The surface this minibinder covers on bacterial uracil-DNA glycosylase, a DNA repair enzyme, is made mostly of loops, with a stretch of helix among them. It offers exposed prolines, a few other nonpolar side chains, polar groups, and several lysines and arginines.

The target sequence: MQINIPQSWHEHLNDEFEKPYFRKLTQFVDDERQKHEVFPPEEDVFSAFQHAPYDNVNVFLLGQDPYHDNNQAHGLCFSVRPGIKPPPSLVNMFKELREDQGCRIPNIGYLVPWADQGILMLNAVLTVRAHQANSHKNHGWETFTDHVIKVVNAKESPVVFVLWGGYAQKKKALIDTTRHTIIESAHPSPLSARNGFFGSRPFSKINQALQAAGKAEIDWQIPDL

The starting binder, 63 residues long: SDEEELKIVEAEFEKLMKKKLESNPEESEDLTDSEFEKIFSNDGDEFVEAYIKWYELLLKMQQ

A model of the two together, with the target as the first chain:
Amino acid sequence: MQINIPQSWHEHLNDEFEKPYFRKLTQFVDDERQKHEVFPPEEDVFSAFQHAPYDNVNVFLLGQDPYHDNNQAHGLCFSVRPGIKPPPSLVNMFKELREDQGCRIPNIGYLVPWADQGILMLNAVLTVRAHQANSHKNHGWETFTDHVIKVVNAKESPVVFVLWGGYAQKKKALIDTTRHTIIESAHPSPLSARNGFFGSRPFSKINQALQAAGKAEIDWQIPDL
Amino acid sequence: SDEEELKIVEAEFEKLMKKKLESNPEESEDLTDSEFEKIFSNDGDEFVEAYIKWYELLLKMQQ
Repeated sequence: MQINIPQSWHEHLNDEFEKPYFRKLTQFVDDERQKHEVFPPEEDVFSAFQHAPYDNVNVFLLGQDPYHDNNQAHGLCFSVRPGIKPPPSLVNMFKELREDQGCRIPNIGYLVPWADQGILMLNAVLTVRAHQANSHKNHGWETFTDHVIKVVNAKESPVVFVLWGGYAQKKKALIDTTRHTIIESAHPSPLSARNGFFGSRPFSKINQALQAAGKAEIDWQIPDL
Repeated sequence: SDEEELKIVEAEFEKLMKKKLESNPEESEDLTDSEFEKIFSNDGDEFVEAYIKWYELLLKMQQ
């Protein structure tokens, strides 16, 4: 497995790559790629770190695992490649963004412009077997990404953690709320969005928390293709 | 009008979502992104077609 983490993260993450659990995880993912198609492409697995260097992280958006259909996943949670229609959860995020911030609904779901502004957009599980949702859970990714949560929690400056849905909200135990802000709601999925995602105004709440910490606000508009 | 058409399309989308939920009652809780994607990834599913129509109409209306 190619580990292409930028330098700013090395002192925080390099020890994890040498641990037995991560070596087993690496072997599992490599075996899976030999037998199956695995998403995202190997060069994209760590994209969240590439777009949000350690010192730049002001917001942590937690997803669960990558999209499992062709050409969707590229290493940022919720994000799809240009030319791929946004999945329904992402369309719901854009509907809420319009009501909350007055943004136009974009014709793409490529969220790199958000990540480049200091949002670590990380799934708890970083790989998936094609067409098999959750197929790579419980192989060590969660241990690694829990460590990432602890690393971000240990930052001296306040970070805004965004936890949508019950799975993500279980991670609250790892977060020091005396230093950091948690923004949480129901998941933007069409199955749950009407039960507490719509009207939760997460985008303005994130910017309010950033402003209170003396940090730059996020420009939420995704440019059209 | 496009606003009237959007209301019709959204009602159809919500009807199909309710139907999908009734067929999968254990899935009424917060699903993972990939579990949710599995429900919607079936090509030719009337739900997927309604979703595409819904999204394309949202884009059209802001032109």

Every structure and outcome here is computed, and none has been confirmed by experiment. Each candidate is built on the best design so far, called the template, and compared with it. Residues numbered 64 or higher belong to the target, and the lower numbers mentioned here belong to the binder.

What does T32Y+Y55L do? The binder's Thr32 lies in a loop against the target's Gln64, while Tyr55, in helix 4, rests on Pro86 and Val91 and hydrogen-bonds to the backbone of Pro106 and Asn107. The pair is expected to reduce affinity sharply, and no reliable binding arrangement emerges. Leucine cannot make tyrosine's side-chain hydrogen bonds, and a ring at 32 may be too bulky, so either could be responsible.

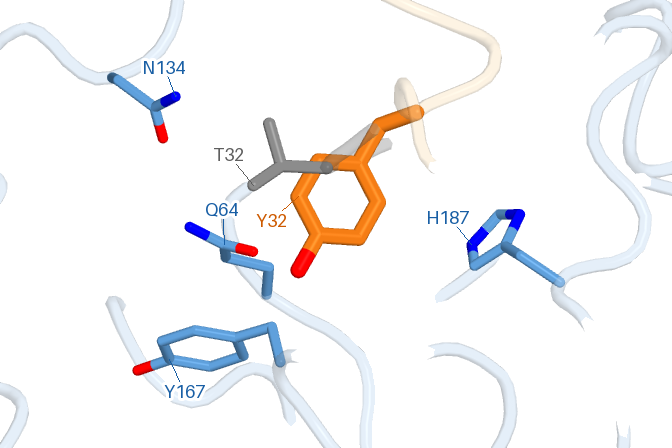
T32Y laid onto the earlier pose near Gln64, Asn134 and His187, with the old side chain gray, the new one orange and target residues blue. These views use one predicted model apiece and draw its polar contacts as dashes; some don't hold up in repeat predictions, and the text doesn't count them.

How about Q62N? Gln62, at the end of helix 4, touches and hydrogen-bonds to the target's Arg104 and Ile105. Predicted affinity is about the same, so the template stays. Asparagine loses the bond to Arg104 but keeps the other contacts, which suggests the shorter amide suffices.

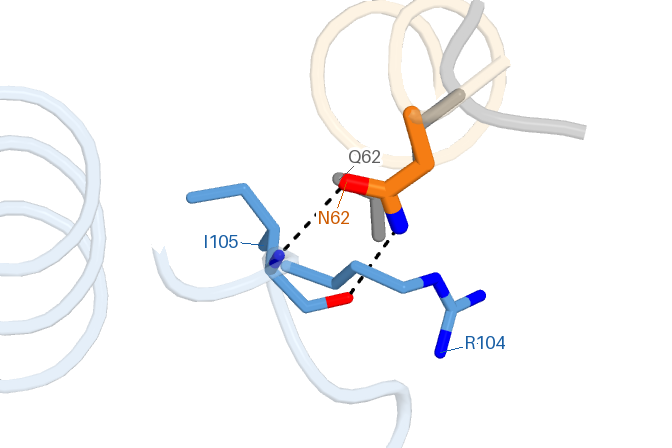
Q62N beside the target's Arg104 and Ile105.

What happens with Y55Q+L58F? Tyr55 spans the target's Pro86 and Pro106 loops, and Leu58, a helical turn along, lies against Lys95 and Ile105. This candidate is expected to reduce affinity. It cannot be placed on the target with confidence, and the cause could be the missing ring at 55, the added bulk at 58, or both.

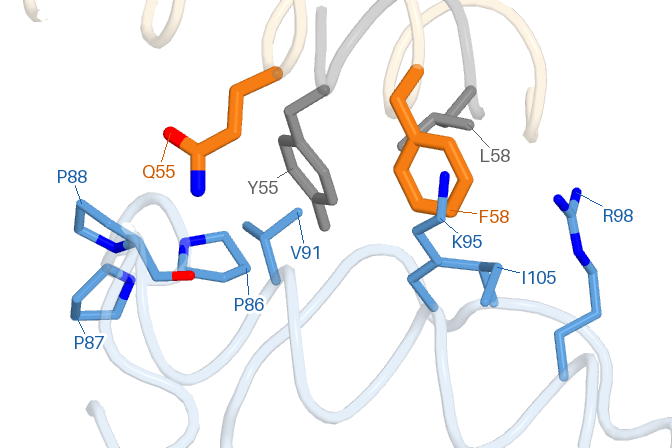
Y55Q+L58F among target residues including Pro86, Val91, Lys95 and Ile105.

And T32S+Q62N? This trims both the threonine beside the target's Gln64 and the glutamine beside Arg104 and Ile105. It is expected to enhance affinity and becomes the template. Ser32 still meets Gln64, now also touches Asn134, and hydrogen-bonds to Asp65. Since Q62N alone made little difference, serine is the likely contributor, perhaps because its hydroxyl is freer to turn without threonine's methyl group.

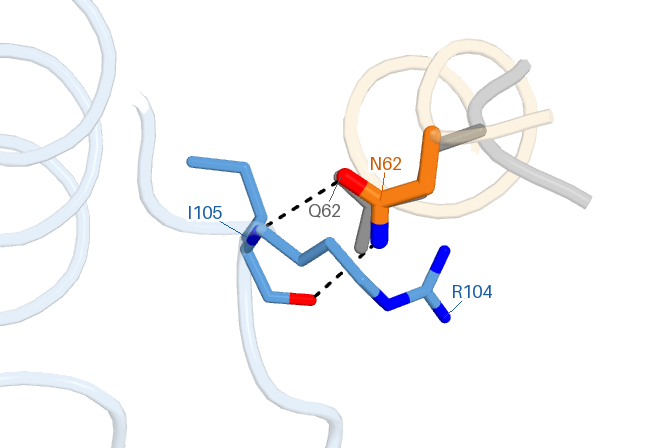
The Q62N half of the pair, with the target's Arg104 and Ile105.

What comes of adding two charges with S34E+N62K? Ser34, in helix 3, touches the target's Ala133 and hydrogen-bonds to Asp65 and Asn134, while Asn62 sits against Arg104 and Ile105. Affinity is expected to fall. Glu34 brings a negative charge close to Asp65, Ser32 loses its bond to that residue, and Lys62 finds no lasting contact. Repulsion may act at both places, since Arg104 shares lysine's charge.

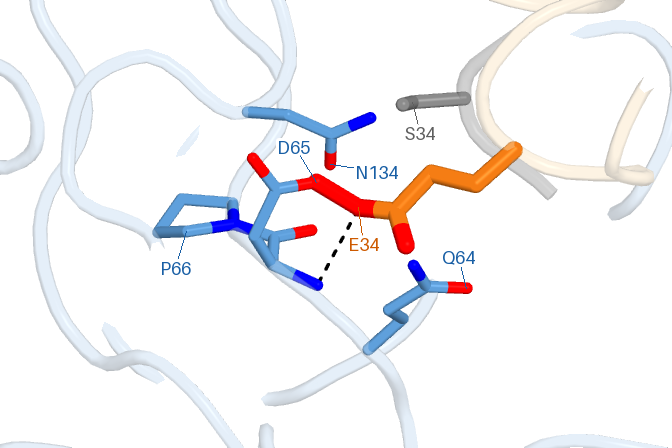
S34E near the target's Gln64, Asp65 and Asn134, with the old binder laid onto the new pose.

Does L6F+I39L make a difference? Leu6, in helix 1, has no stable target contact, and the loop residue Ile39 only grazes Leu191. The pair is expected to leave affinity essentially unchanged and is not kept. Phe6 likewise finds no partner and Leu39 grazes the same leucine, which probably explains the result.

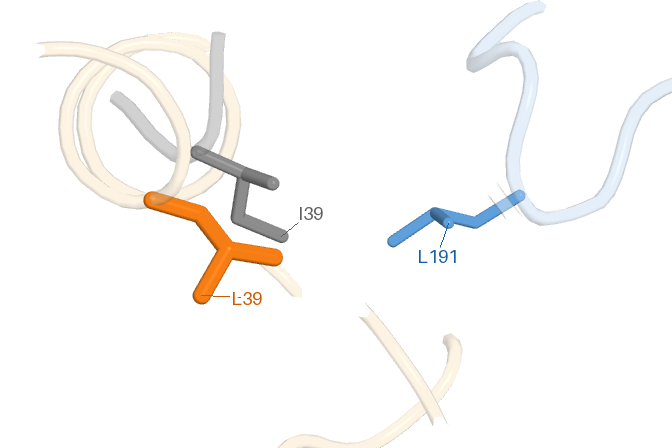
I39L next to the target's Leu191.

What about M17W+D33M? Met17, in helix 1, covers the target's Pro190 and Leu191. Asp33, in helix 3, touches Phe78 and hydrogen-bonds to His187 and the Gln64 backbone. Expected affinity holds level, and the template stands. Trp17 covers the same two residues, while Met33 trades the aspartate's contacts for one with Tyr67. Both positions may be tolerant, though opposing effects could also cancel.

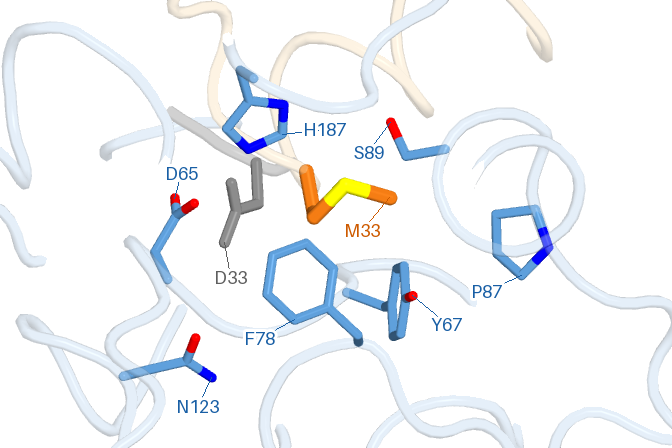
D33M among target residues including Tyr67, Phe78 and His187.

How does D33P fare, replacing that same aspartate and its bonds to His187 and Gln64? No appreciable change in affinity is predicted, and the template keeps Asp33. Proline nestles against the target's Phe78 and His187, so the hydrogen bonds appear dispensable. The position is also at the start of a helix, where proline usually fits comfortably.

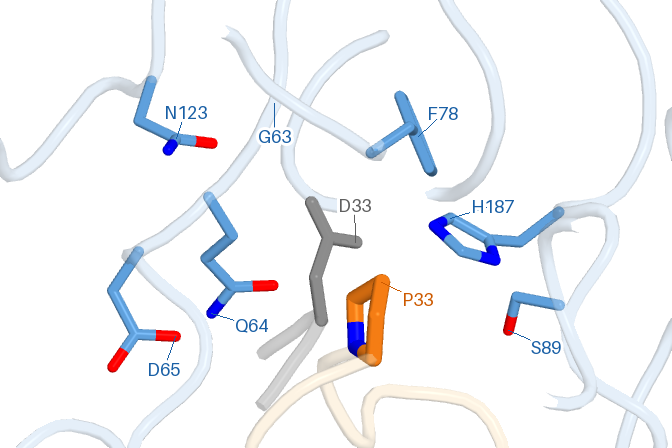
D33P with target residues including Gln64, Phe78 and His187.

What does K38Q bring? Lys38 lies in the loop after helix 3, against the target's His68 and Ala133. The substitution is expected to enhance affinity and is carried forward. Glutamine keeps both contacts and adds hydrogen bonds to the backbone of His131 and Ala133. A neutral amide, able to both donate and accept such bonds, plausibly suits this exposed backbone better.

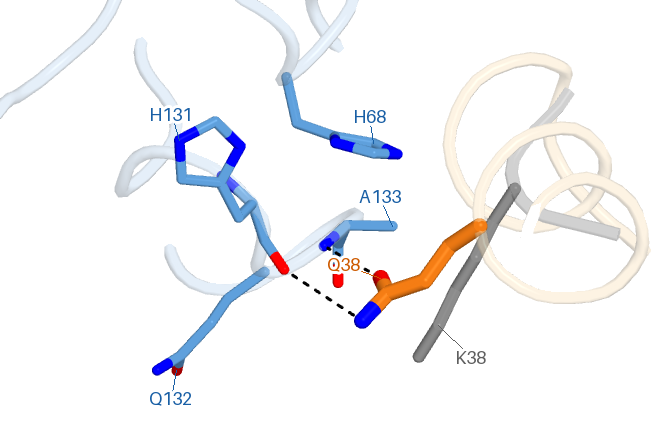
K38Q beside the target's His68, His131, Gln132 and Ala133.

Does M61L matter? Met61 is in helix 4 but makes no sustained contact with the target. Modelled affinity stays about where it was, and methionine remains. Leucine does not engage the target either, so there is presumably little for it to change.

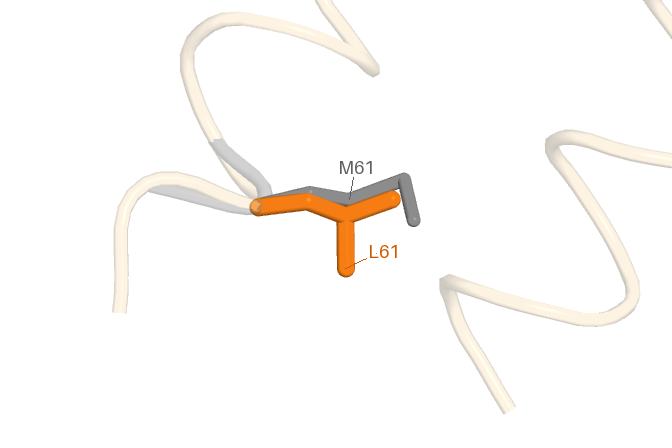
M61L, with no target residue near enough to draw.

What follows from D33P+S34I? In the current template, Asp33 touches the target's Tyr67 and Phe78 and hydrogen-bonds to Ser89, while Ser34 touches Ala133 and bonds to Pro66 and His68. The pair is expected to enhance affinity, and both substitutions enter the template. Pro33 leans on His187, and Ile34 settles against Tyr67 and Phe78. Proline alone was neutral on an earlier template, which points toward isoleucine's nonpolar fit with those rings, although the two changes may cooperate.

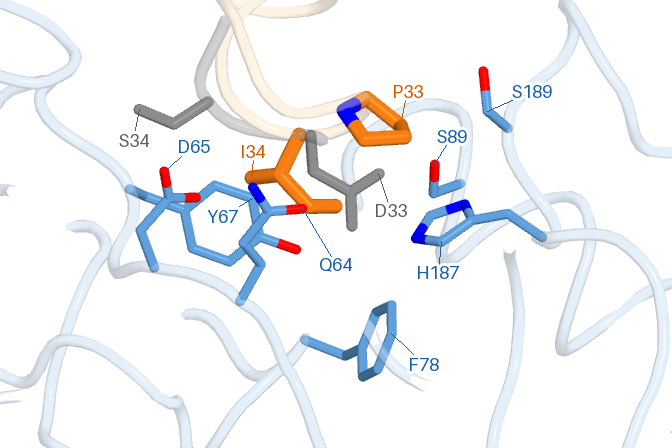
D33P+S34I among target residues including Tyr67, Phe78 and His187.

What is the effect of Y51L? Tyr51, in helix 4, lies on the target's Pro88 and hydrogen-bonds to the Pro86 backbone. A large reduction in affinity is expected. Leucine still reaches Pro88 but cannot form the bond, suggesting that this spot favors a ring tipped with a hydroxyl over a simple nonpolar group.

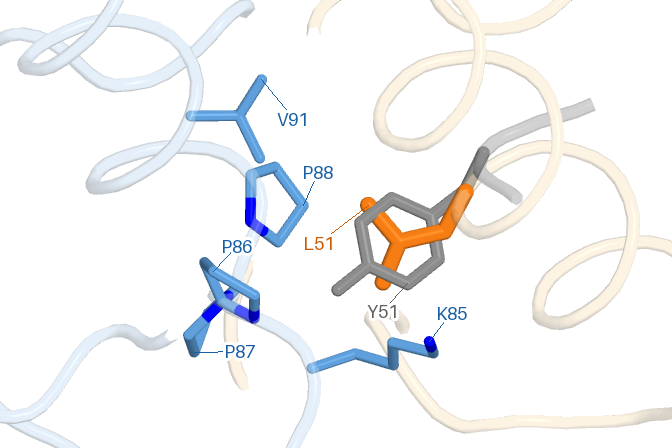
Y51L beside the target's Lys85, Pro86, Pro87, Pro88 and Val91.

How does the design respond to E10D+D30Q? Glu10, in helix 1, forms a salt bridge with the target's Lys95, and Asp30, in helix 2, hydrogen-bonds through its backbone to Asn134. This candidate is expected to reduce affinity greatly. Asp10 bridges to both Lys95 and Arg194, but Gln30 lets go of the target, and Ser32 loses Gln64 and Asp65. Disruption around position 30 is a plausible cause, though neither substitution is tested alone.

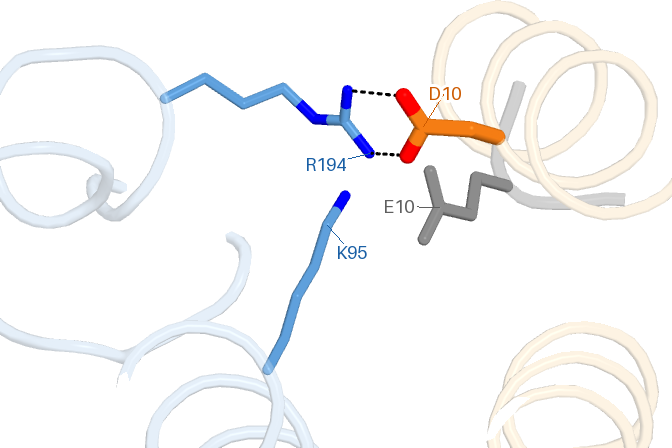
E10D with the target's Lys95 and Arg194.

And D30K+W54Y? Asp30 supplies that backbone bond to Asn134, while Trp54, in helix 4, spreads across the target's Pro88, Val91, Asn92 and Lys95. Predicted affinity drops steeply. Tyr54 reaches only Val91, Lys30 has no stable partner, and Ser32 again loses its hold on Gln64 and Asp65. The smaller ring and the reversed charge could each contribute.

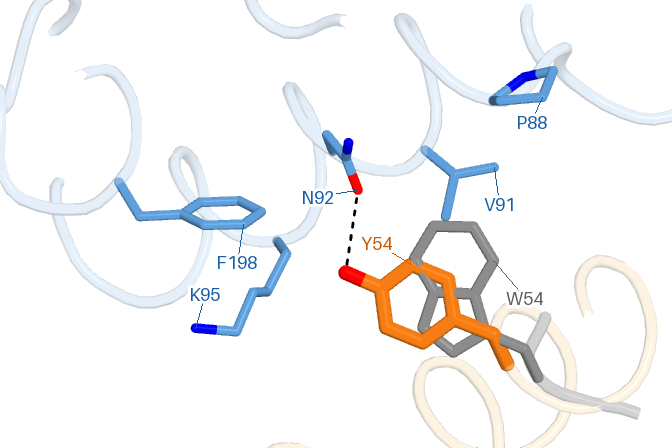
W54Y among target residues including Pro88, Val91, Asn92 and Lys95.

What if E10K reverses the charge of the glutamate paired with the target's Lys95? This single substitution is expected to reduce affinity severely, and no dependable model of the complex results. A lysine here would face Lys95 and Arg194, probably turning attraction into repulsion.

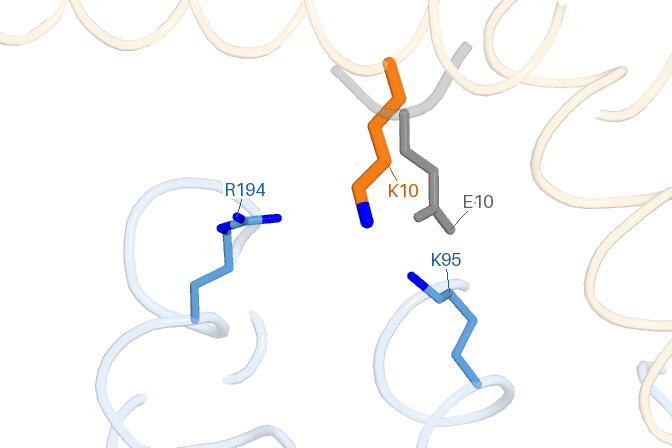
E10K laid onto the earlier pose, near the target's Lys95 and Arg194.

Where does E35S+Y55L lead? Glu35, in helix 3, sits close to the target's like-charged Asp65, touches Ala133 and bonds to the Asn134 backbone. Tyr55 lies against Lys85, Pro86 and Val91 and still makes its two hydrogen bonds. Affinity is expected to fall a long way, with the binder's placement left uncertain. Every candidate lacking Tyr55 has fared worse, which implicates its loss, but each also carried a second substitution.

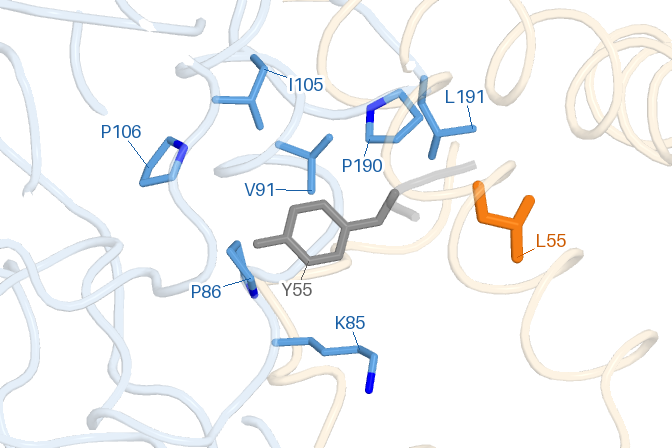
Y55L laid onto the earlier pose, near the target's Lys85, Pro86, Val91 and Pro106.

What does I34Q+E35K do to helix 3? Ile34 contacts the target's Tyr67 and Phe78, and Glu35 neighbors Asp65, Ala133 and Asn134. The pair is expected to reduce affinity substantially. Gln34 leaves the rings for Gln64 and Asp65, Ser32 loses those same partners, and Lys35 merely brushes Ala133 and Asn134. The salt bridge one might imagine between Lys35 and Asp65 does not form, so the lost contacts seem to go largely uncompensated.

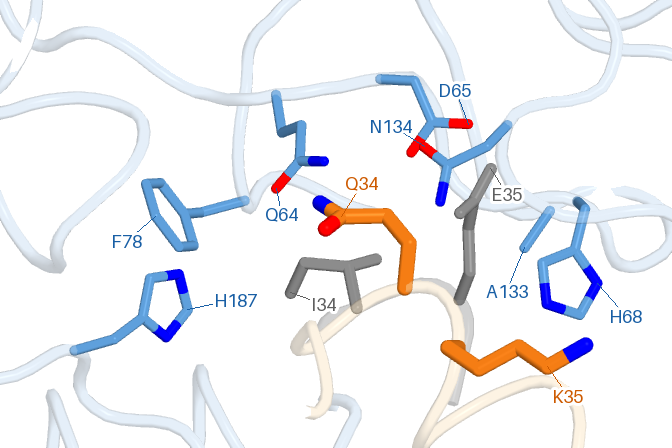
I34Q+E35K among target residues including Gln64, Asp65, Phe78 and Asn134.

What about I39F+G44S? Both are binder loop positions with no persistent target contact in the template. The pair is expected to enhance affinity and is adopted. Phe39 only skims Asp69 and Ser44 has no stable partner, so their own contacts do not explain the gain. Elsewhere, Glu10 adds a salt bridge to Arg194 and Ile34 reaches His187, hinting at an indirect effect through loop shape.

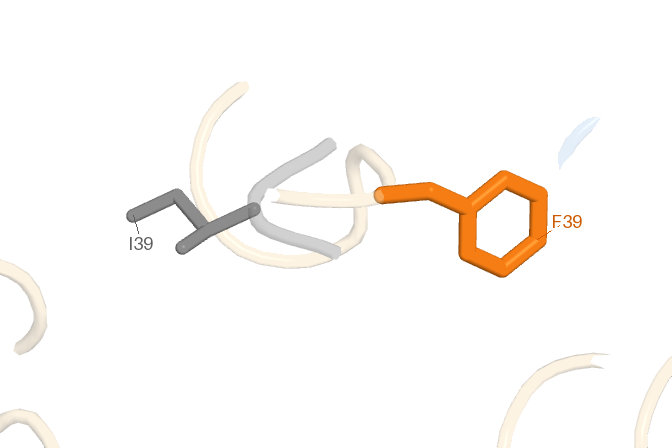
I39F, with no target residue close enough to be shown.

That candidate is the best overall. It carries T32S+D33P+S34I+K38Q+I39F+G44S+Q62N, has a confidently modelled interface, and is expected to bind far more tightly than the starting design.

Its sequence: SDEEELKIVEAEFEKLMKKKLESNPEESEDLSPIEFEQFFSNDSDEFVEAYIKWYELLLKMNQ

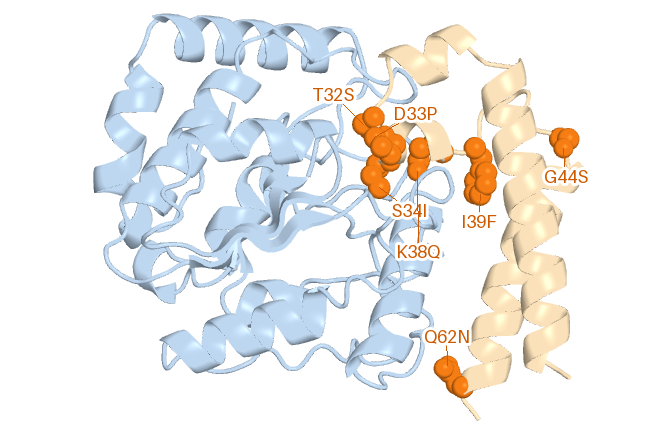
The final complex, with the target pale blue, the binder pale orange and side chains that differ from the start as orange spheres.

The predictions favor a binder that lays large aromatic side chains over the target's proline-rich stretch around Pro86 and Pro88. Tyr51 and Tyr55 combine packing with hydrogen bonds to target backbone, and Trp54 gives broad coverage, with the evidence cleanest for Tyr51. Beside them, Leu58, Leu59 and an amide at 62 meet Ile105. In helix 1, an acid at 10, along with Glu14, complements Lys95 and Arg194, while nonpolar residues at 13, 17 and 21 cover Pro190 and Leu191.

Around helix 3, the favored pattern is a small hydroxyl at 32 for the target's Asp65, proline and isoleucine at 33 and 34 against its aromatic residues, and a neutral amide at 38, followed by the Phe39 and Ser44 pair in the loop. The predictions argue against a positive charge at 10 and leucine at 51. On the less direct evidence of paired substitutions, they also discourage shrinking the rings at 54 and 55, replacing Asp30 or Glu35, and putting glutamate or glutamine at 34.